# Redesigning an antibody Fv against a VRR-NUC domain-containing protein

The target is a VRR-NUC domain-containing protein: MSESKLQKKILDWLKENGCWVFKTVVCNRSGIPDVIGCTPKGRLFGIEVKYGSNKASQLQEYNLREIAKRGGIAILAYDLETVKKEISNE

The starting Fv, with heavy (HC) and light (LC) chains each numbered sequentially: VH: EVQLVESGGGLVQPGGSLRLSCVASGFTSDDADYNWVRQAPGKGLEWLSYINDLIGVIYYADSVKGRFTISRDNAKNSMYLQMNSLRAEDTAVYYCVRIDPPDFGDPDSVMEASWGQGTLVTVSS VL: DIVMTQSPLSLPVTPGEPASISCRSSQSLLADGNNELDWYLQKPGQSPQLLIYLASNRASGVPDRFSGSGSGTDFTLKISRVEAEDVGVYYCMQSRNPPTFGQGTRLEIK

Here is the predicted structure of the unmutated complex.
């Protein structure tokens, strides 16, 4: 399992469950979550995907916190189950 | 002037359990990282665990993973460290540490770090 | 884990003279444009206090005589003019992965 394979599983699940979602590639800001989208109810989410013991950078954590502060769904995901739980509880 | 007060330290036998508490006051933001750091007598600092409830993040050092559990009670402005299966090498002063991260969108923002006075845990027969 | 190595481990300094402490990491600490390296001071009988974060930023209330520099794996803390109140043990800490501290540098007045 790799971070990119986990990310693809997450993207696929989100699309299958009614989310508008995309993978970030190049942004004018650093540390933007790997996956950005909206739930069917219109809530913004940002998902930082990590594998193993890799920690999010401080800038990645900052961007997640900024989403959470504004009522969005901010997820640091080491597996698909965390994403399923957080998105389903929205 | 953030203040942190640790409690719950004491003498415990190997294999025993202990729960440390940290009560925080004087802060203006709920967006903070809480950490436990320990220092064995005459030794350096060892980071143990980190929690941020706003983004649901918890990390542990390998030396304590599976034995220690960090948690928070935001209503009581408290952080806890549940320590199980204690060993002699866990003897140390345990510090509660609150990190207020910088706002990266504000060039005048700075990181703040607040440390408690520490609570002694002694693991001995 | 990322291993943090400090040098020197003991640093006797004459008051008013500069001091320099080196910290090397076993892996790069650069993440999204920031070096995730902090410096702490533990004065005798006290809890540690933050001096420098993200390699080069002074924490609140830290005097201008303290400065941090470096990038990647090599970092330096400098004190331009050591004062008696600067006595203590200096630690670098990385936060790129699960945080780890260096072994400490004891600064003493000689």
């Amino acid at each position: 399992m790799s971070e990119s394979k986990l990310q693809k599983k997450i993207l696929d699940w989100l699309k299958e469950n009614g989310c508008w979602v995309f993978k970030t590639v190049v942004c004018n800001r650093s540390g933007i979550p790997d996956v950005i989208g909206c739930t069917p109810k219109g809530r913004l989410f940002g998902i930082e995907v990590k594998y193993g013991s890799n920690k999010a950078s401080q800038l990645q954590e900052y961007n997640l916190r900024e989403i959470a502060k504004r009522g969005g769904i901010a997820i640091l995901a080491y597996d698909l189950e965390t994403v399923k739980k957080e998105i389903s509880n929205e | 002037e953030v203040q942190l007060v640790e409690s719950g330290g004491g003498l415990v036998q190997p294999g025993g359990s202990l729960r440390l508490s940290c009560v925080a006051s004087g802060f203006t933001s709920d967006d903070a990282d809480y950490n436990w750091v320990r220092q064995a007598p005459g030794k350096g600092l060892e980071w143990l665990s980190y929690i941020n409830d706003l983004i649901g993040v918890i990390y542990y050092a390998d030396s304590v993973k599976g034995r220690f559990t960090i948690s928070r009670d935001n209503a009581k402005n408290s952080m806890y460290l549940q320590m199980n299966s204690l060993r002699a090498e866990d003897t140390a002063v345990y510090y509660c540490v609150r990190i207020d991260p910088p706002d990266f969108g504000d060039p005048d923002s700075v990181m703040e770090a607040s440390w408690g006075q520490g609570t002694l845990v002694t693991v001995s027969s | 884990d990322i291993v943090m190595t400090q040098s020197p481990l003991s640093l006797p300094v004459t008051p008013g003279e500069p001091a320099s402490i080196s910290c090397r990491s076993s892996q790069s600490l650069l993440a999204d444009g920031n070096n995730e390296l902090d410096w702490y001071l533990q004065k005798p009988g006290q809890s540690p206090q933050l001096l420098i974060y993200l390699a080069s930023n002074r924490a609140s209330g830290v005097p201008d005589r303290f400065s941090g520099s470096g990038s990647g794996t090599d970092f330096t803390l400098k004190i331009s003019r050591v004062e008696a109140e600067d006595v203590g043990v200096y630690y670098c800490m990385q936060s790129r992965n699960p945080p780890t501290f260096g072994q400490g540098t004891r600064l003493e007045i000689k």

Every structure and every effect on binding here is computed, not measured.

## 1. HC I55F

HC Ile55 rests against target Glu61, Leu64 and Arg65, so what does an aromatic ring do here? The replacement is predicted to be neutral, and the parent sequence, the best design so far, stands. Phe55 also reaches target Leu76, but neighboring contacts with target Ala68 and Lys69 disappear, perhaps cancelling the gain.

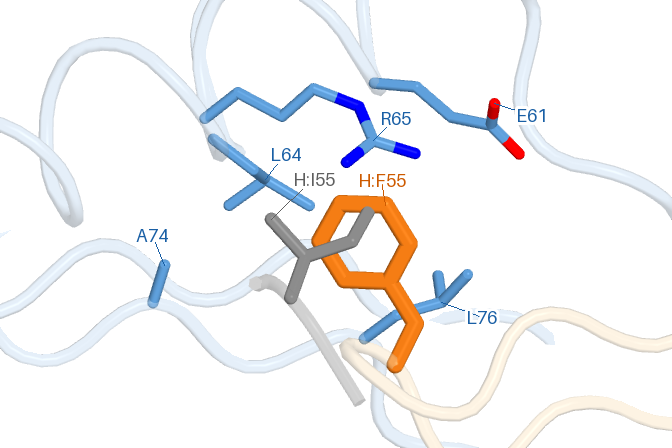
HC I55F, with the old side chain gray, the new one orange, and target Glu61, Leu64, Arg65, Ala74 and Leu76 blue. In every panel, a dashed line is a polar contact in that particular model; the text counts only contacts that most of the models share.

## 2. HC D33Q

What happens when HC Asp33, close to the similarly charged target Glu61, becomes glutamine? Predicted affinity is about the same, so aspartate stays. Gln33 finds no lasting partner, suggesting that the repulsion costs little.

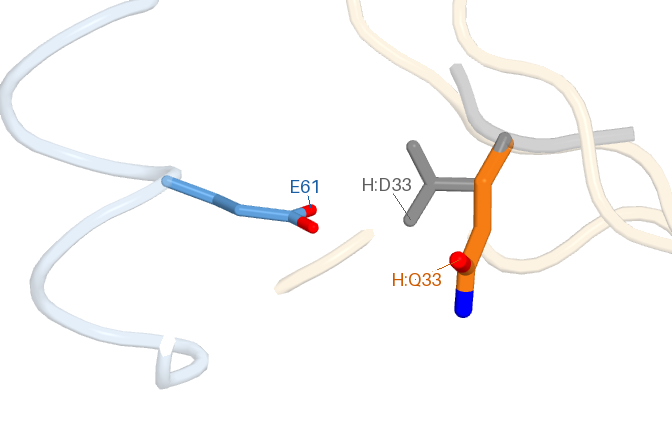
HC D33Q beside target Glu61.

## 3. LC E36N

LC Glu36 touches target Ser57 and Gln58 and hydrogen-bonds to the latter's backbone. How does asparagine compare? It is predicted to destabilize the complex severely and is dropped. No reliable pose emerges, but the shorter, uncharged side chain may fail to hold that backbone.

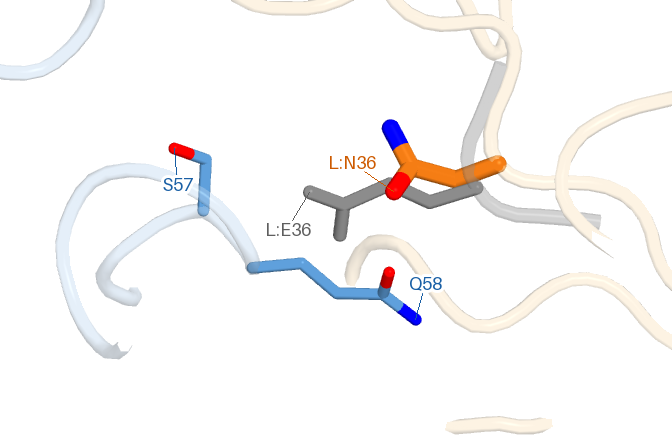
LC E36N with target Ser57 and Gln58.

## 4. HC D31Q

HC Asp31 forms salt bridges with target Arg65 and Lys69. What if glutamine takes its place? Little changes in predicted affinity, and the parent sequence remains. Gln31 only grazes those residues and target Glu66, so the bridges appear dispensable.

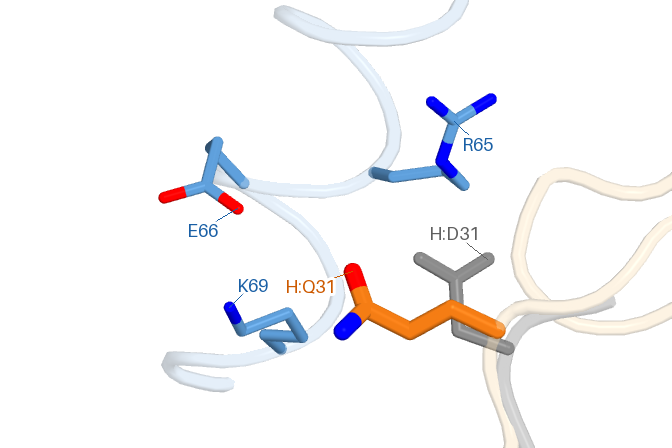
HC D31Q with target Arg65, Glu66 and Lys69.

## 5. HC V57R + HC M111W

HC Val57 lies on target Leu76, while HC Met111 brushes target Gln58. What comes of enlarging both? The design underperforms badly in silico and is discarded. Its pose is uncertain; charge beside a leucine or crowding by tryptophan could each be responsible.

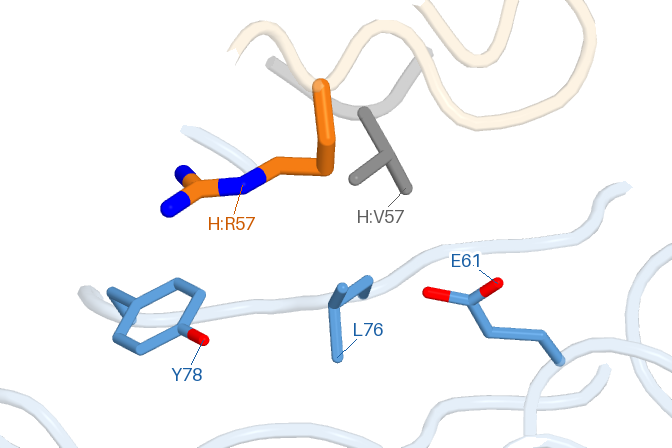
HC V57R with target Glu61, Leu76 and Tyr78.

## 6. HC F104V + LC L54Y

HC Phe104 nestles against target Gln58, Leu59 and Tyr62, and LC Leu54 skims that same glutamine. What if one loses a ring and the other gains one? Predicted affinity is lower, and neither replacement is kept. Lost aromatic packing is a plausible cause, but the pose is unreliable and the effects cannot be separated.

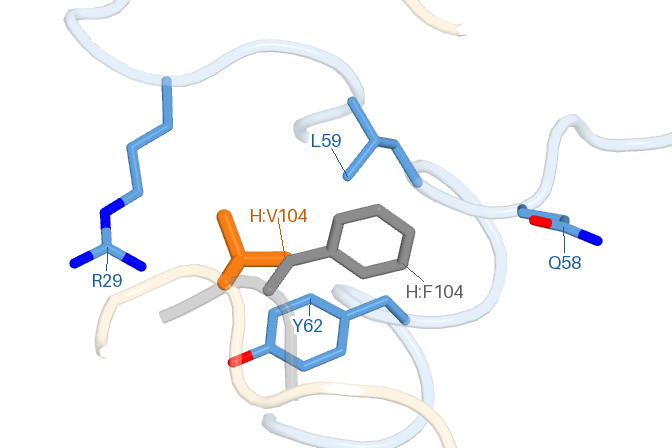
HC F104V with target Arg29, Gln58, Leu59 and Tyr62.

## 7. LC P99N

LC Pro99 has no persistent contact with the target. What does asparagine do there? It is predicted to be beneficial and enters the parent sequence. Asn99 has no steady partner either, but HC Tyr50 and the LC Ser95 backbone now engage target Lys55. Removing proline may let the loop settle more favorably, even though LC Arg96 approaches the positive target Lys50.

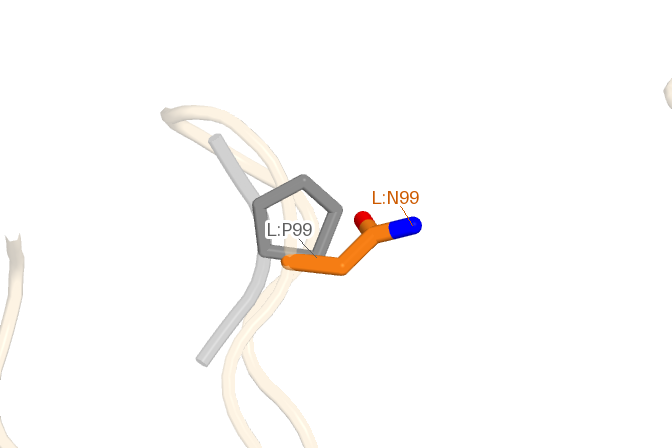
LC P99N, with no target residue near enough to draw.

## 8. HC Y59R

HC Tyr59 leans on target Lys55 and hydrogen-bonds to target Tyr78. How does arginine fare? It is expected to reduce affinity, so tyrosine stays. Arg59 still touches the lysine but loses the hydrogen bond, as does HC Tyr50 with target Glu61. These losses, and a positive charge beside lysine, probably contribute.

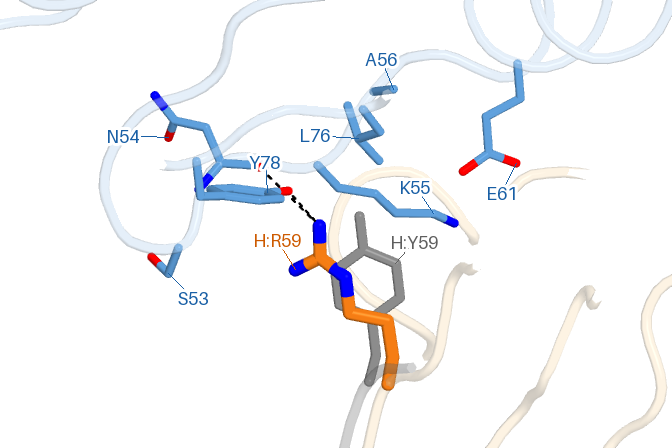
HC Y59R with target residues including Lys55, Glu61 and Tyr78.

## 9. LC S95N

LC Ser95 hydrogen-bonds to target Gln58 and, through its backbone, to target Lys55. What follows from switching to asparagine? The replacement is predicted to be deleterious and is set aside. Both bonds vanish, along with one from LC Arg96 to the target Lys55 backbone, suggesting that the larger residue disturbs the loop.

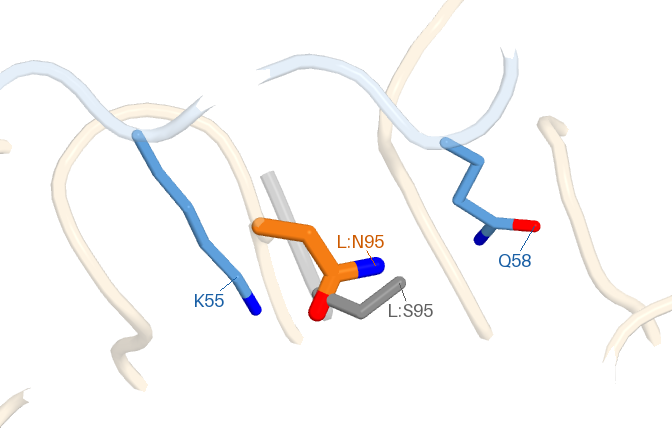
LC S95N with target Lys55 and Gln58.

## 10. HC D31N + HC I55R

HC Asp31 pairs with target Arg65 and Lys69, and HC Ile55 meets target Glu61, Leu64 and Arg65. What does a more positive pair do? The predicted effect is neutral, and the parent sequence holds. Asn31 merely touches target Arg65, which now forms salt bridges with HC Asp33 and Asp53, while Arg55 pairs with target Glu86. New contacts seem to offset lost ones.

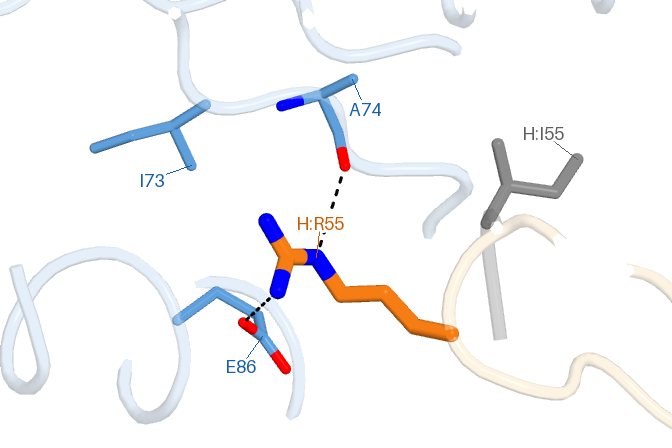
HC I55R, with the old binder laid onto the new pose, near target Ile73, Ala74 and Glu86.

## 11. LC A31N

LC Ala31 only just reaches target Ser57. What does a polar amide bring? Predicted affinity is far lower, so alanine remains. Asn31 contacts that serine and bonds to the target Lys55 backbone, but hydrogen bonds from LC Asp32 to target Ser57 and from HC Gly105 to target Tyr62 are lost. The displaced bonds may matter more than the new one.

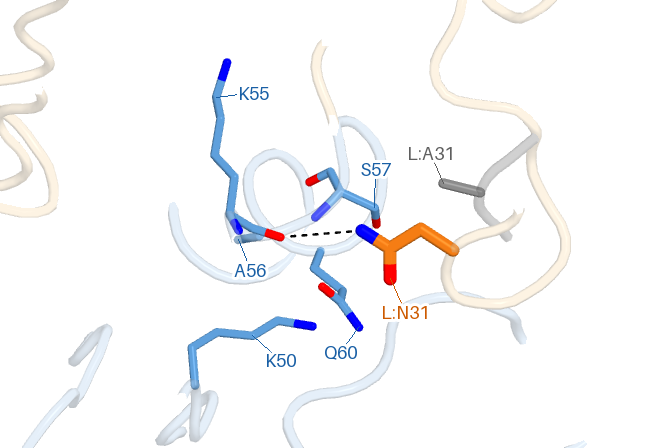
LC A31N with target Lys50, Lys55, Ala56, Ser57 and Gln60.

## 12. HC I55F + HC P102I

HC Ile55 sits against target Glu61, Leu64 and Arg65, while HC Pro102 grazes target Tyr62 and Arg65. How do phenylalanine and isoleucine fare together? The pair is predicted to stabilize the complex, and both carry forward. Phe55 trades target Arg65 for Leu76, Ile102 makes only faint contacts, and HC Val57 and Tyr59 now lie against target Tyr78. Since I55F alone is neutral in an earlier parent sequence, proline removal or the combination may be responsible.

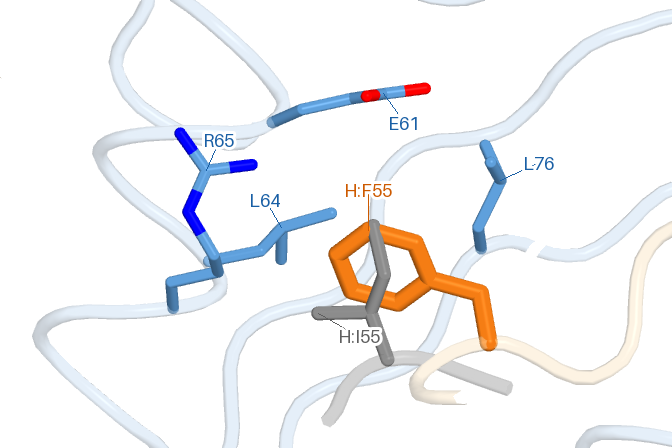
HC I55F with target Glu61, Leu64, Arg65 and Leu76.

## 13. HC G105F

The backbone of HC Gly105 hydrogen-bonds to target Tyr62. What if this position gains a ring? The design underperforms in silico, and glycine is retained. Phe105 contacts target Arg29 and Tyr62 but loses the backbone bond, which may depend on a conformation that glycine adopts easily.

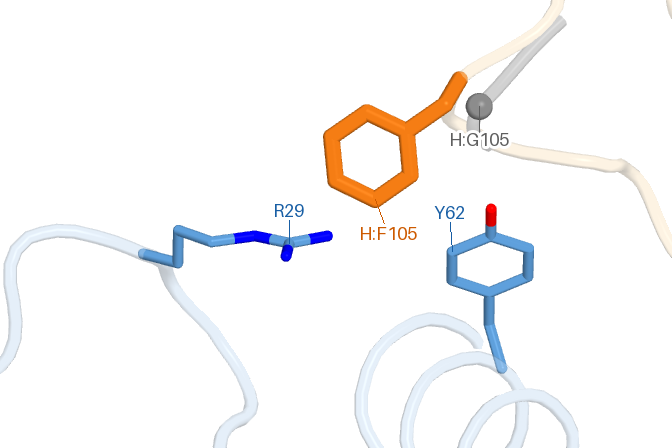
HC G105F with target Arg29 and Tyr62.

## 14. HC N52E + LC A31V

HC Asn52 lightly touches target Glu61, as LC Ala31 does target Ser57. What do glutamate and valine change? They are expected to reduce affinity and are not kept. Glu52 brings like charges together, and Val31 presses on the serine while LC Asp32 loses its hold on target Ser57 and Leu59. Either could be costly.

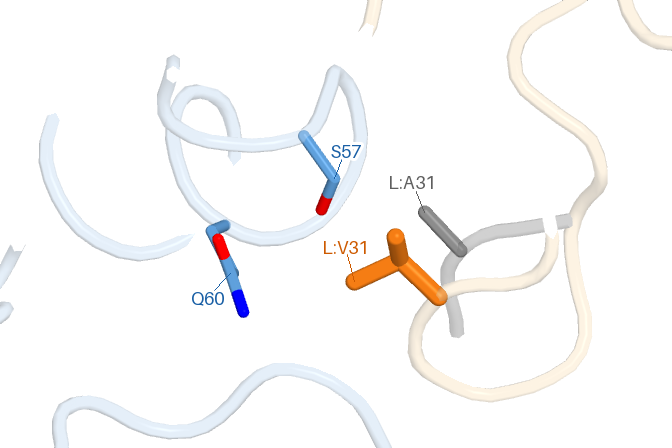
LC A31V with target Ser57 and Gln60.

## 15. LC S95N

In the current parent sequence, LC Ser95 only brushes target Lys55 and Gln58. How does asparagine do in this setting? It is predicted to be neutral and is not adopted. Asn95 grazes the lysine, and LC Arg96 again loses a bond to it. With serine's own hydrogen bonds already absent, there is probably less to lose.

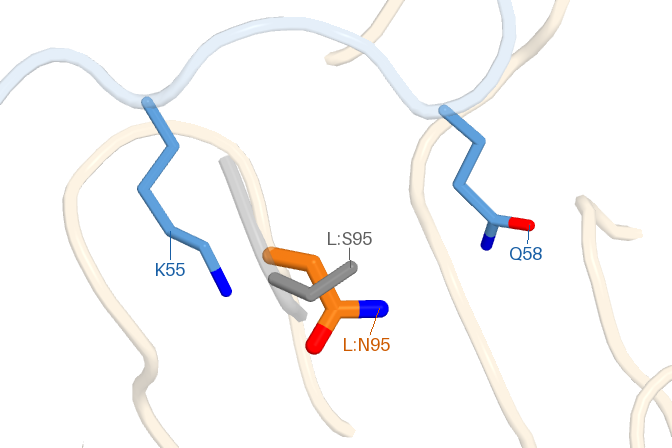
LC S95N beside target Lys55 and Gln58.

## 16. LC P98K

LC Pro98 skims target Ser53 and Lys55. What happens with lysine instead? Predicted affinity hardly moves, so proline stays. Lys98 touches target Ser53 and their backbones hydrogen-bond, a gain perhaps offset by greater loop flexibility.

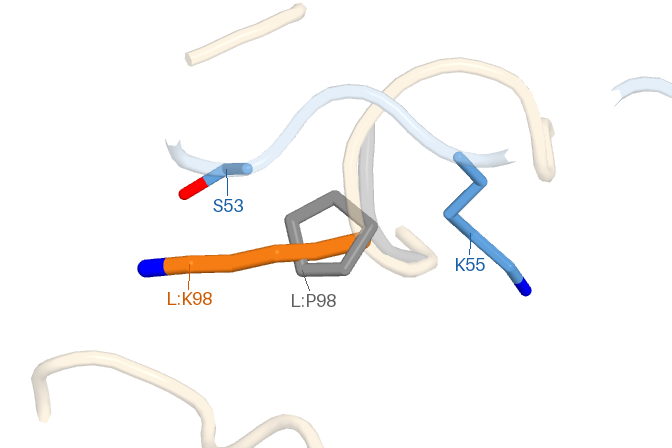
LC P98K with target Ser53 and Lys55.

## 17. HC I102W + HC F104R

HC Ile102 grazes target Gln58, Tyr62 and Arg65, and HC Phe104 covers target Gln58, Leu59 and Tyr62. What do tryptophan and arginine make of this patch? The pair is predicted to be strongly deleterious and is discarded. Trp102 takes over the glutamine contact, while Arg104 lies on the leucine and tyrosine. Charge on that nonpolar surface may be costly, though tryptophan's bulk could also contribute.

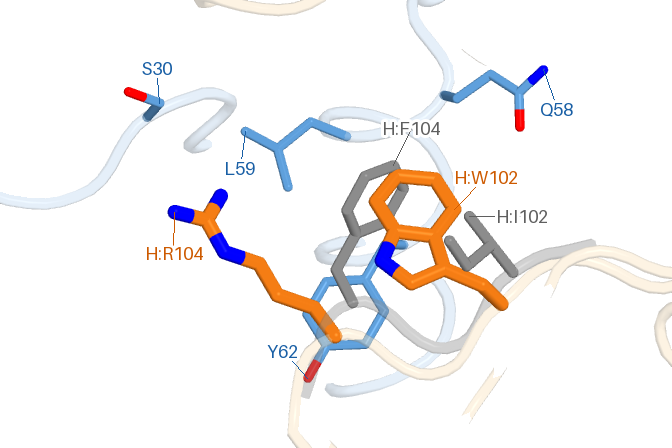
HC I102W + HC F104R with target Ser30, Gln58, Leu59 and Tyr62.

## 18. HC Y59H

HC Tyr59 now contacts target Ser53, Lys55 and Tyr78, hydrogen-bonding to the last. How does histidine compare? It outperforms tyrosine in silico and is kept. His59 gives up the lysine contact but preserves the others, and the HC Ile102 backbone gains a bond to target Arg65, although HC Asp103 nears the negative target Glu66. The smaller ring may fit better while keeping the hydrogen bond that arginine loses.

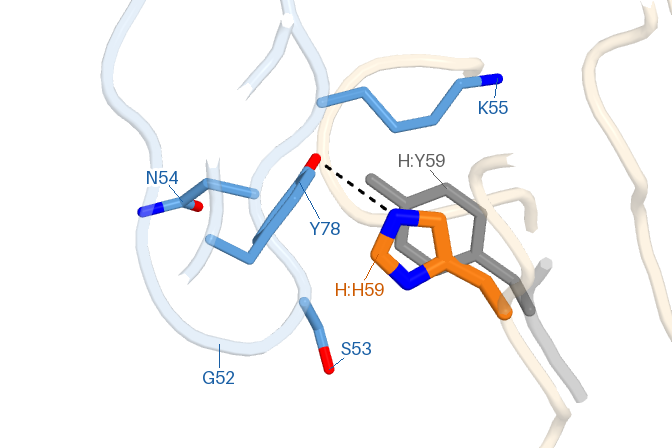
HC Y59H with target Gly52, Ser53, Asn54, Lys55 and Tyr78.

## What this target wants from a binder

The best design, with far higher predicted affinity than the start and a confidently modelled interface, carries HC I55F + HC Y59H + HC P102I + LC P99N: VH: EVQLVESGGGLVQPGGSLRLSCVASGFTSDDADYNWVRQAPGKGLEWLSYINDLFGVIHYADSVKGRFTISRDNAKNSMYLQMNSLRAEDTAVYYCVRIDPIDFGDPDSVMEASWGQGTLVTVSS VL: DIVMTQSPLSLPVTPGEPASISCRSSQSLLADGNNELDWYLQKPGQSPQLLIYLASNRASGVPDRFSGSGSGTDFTLKISRVEAEDVGVYYCMQSRNPNTFGQGTRLEIK

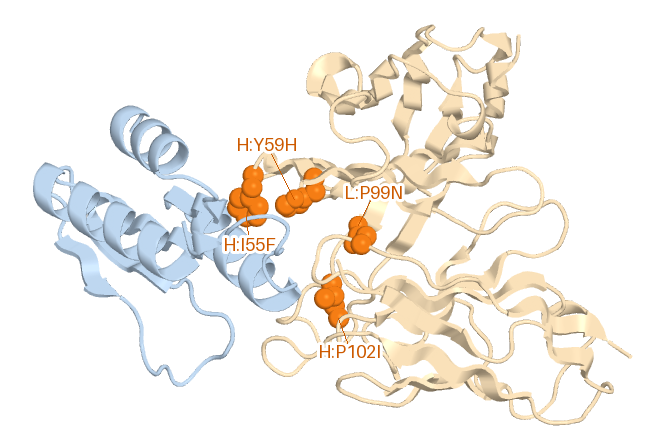
The final complex, with the target pale blue, the binder pale orange and the changed side chains as orange spheres.

The predictions favor nonpolar packing from the heavy chain: Phe104 on target Gln58, Leu59 and Tyr62, Phe55 on target Leu64, Ala74 and Leu76, and Val57 on target Leu76 and Tyr78. A compact, hydrogen-bonding ring at HC 59 suits that same Tyr78, while the backbones of HC Ile102 and Gly105 hold target Arg65 and Tyr62.

From the light chain they favor polar contacts: Asp32 with target Ser57 and Gln60, the long Glu36 with the target Gln58 backbone, and asparagine over proline at 99, which in the final model joins LC Arg96 in bonding to target Lys55.

They disfavor enlarging LC Ala31 or HC Gly105, asparagine at LC 36, and arginine at HC 59. Charges at HC 52, 57 and 104 are suspect, though tried only alongside other replacements. Overall, the predictions reward preserving the hydrogen bonds around target Ser57 to Tyr62 more than adding a contact or keeping the salt bridges of HC Asp31.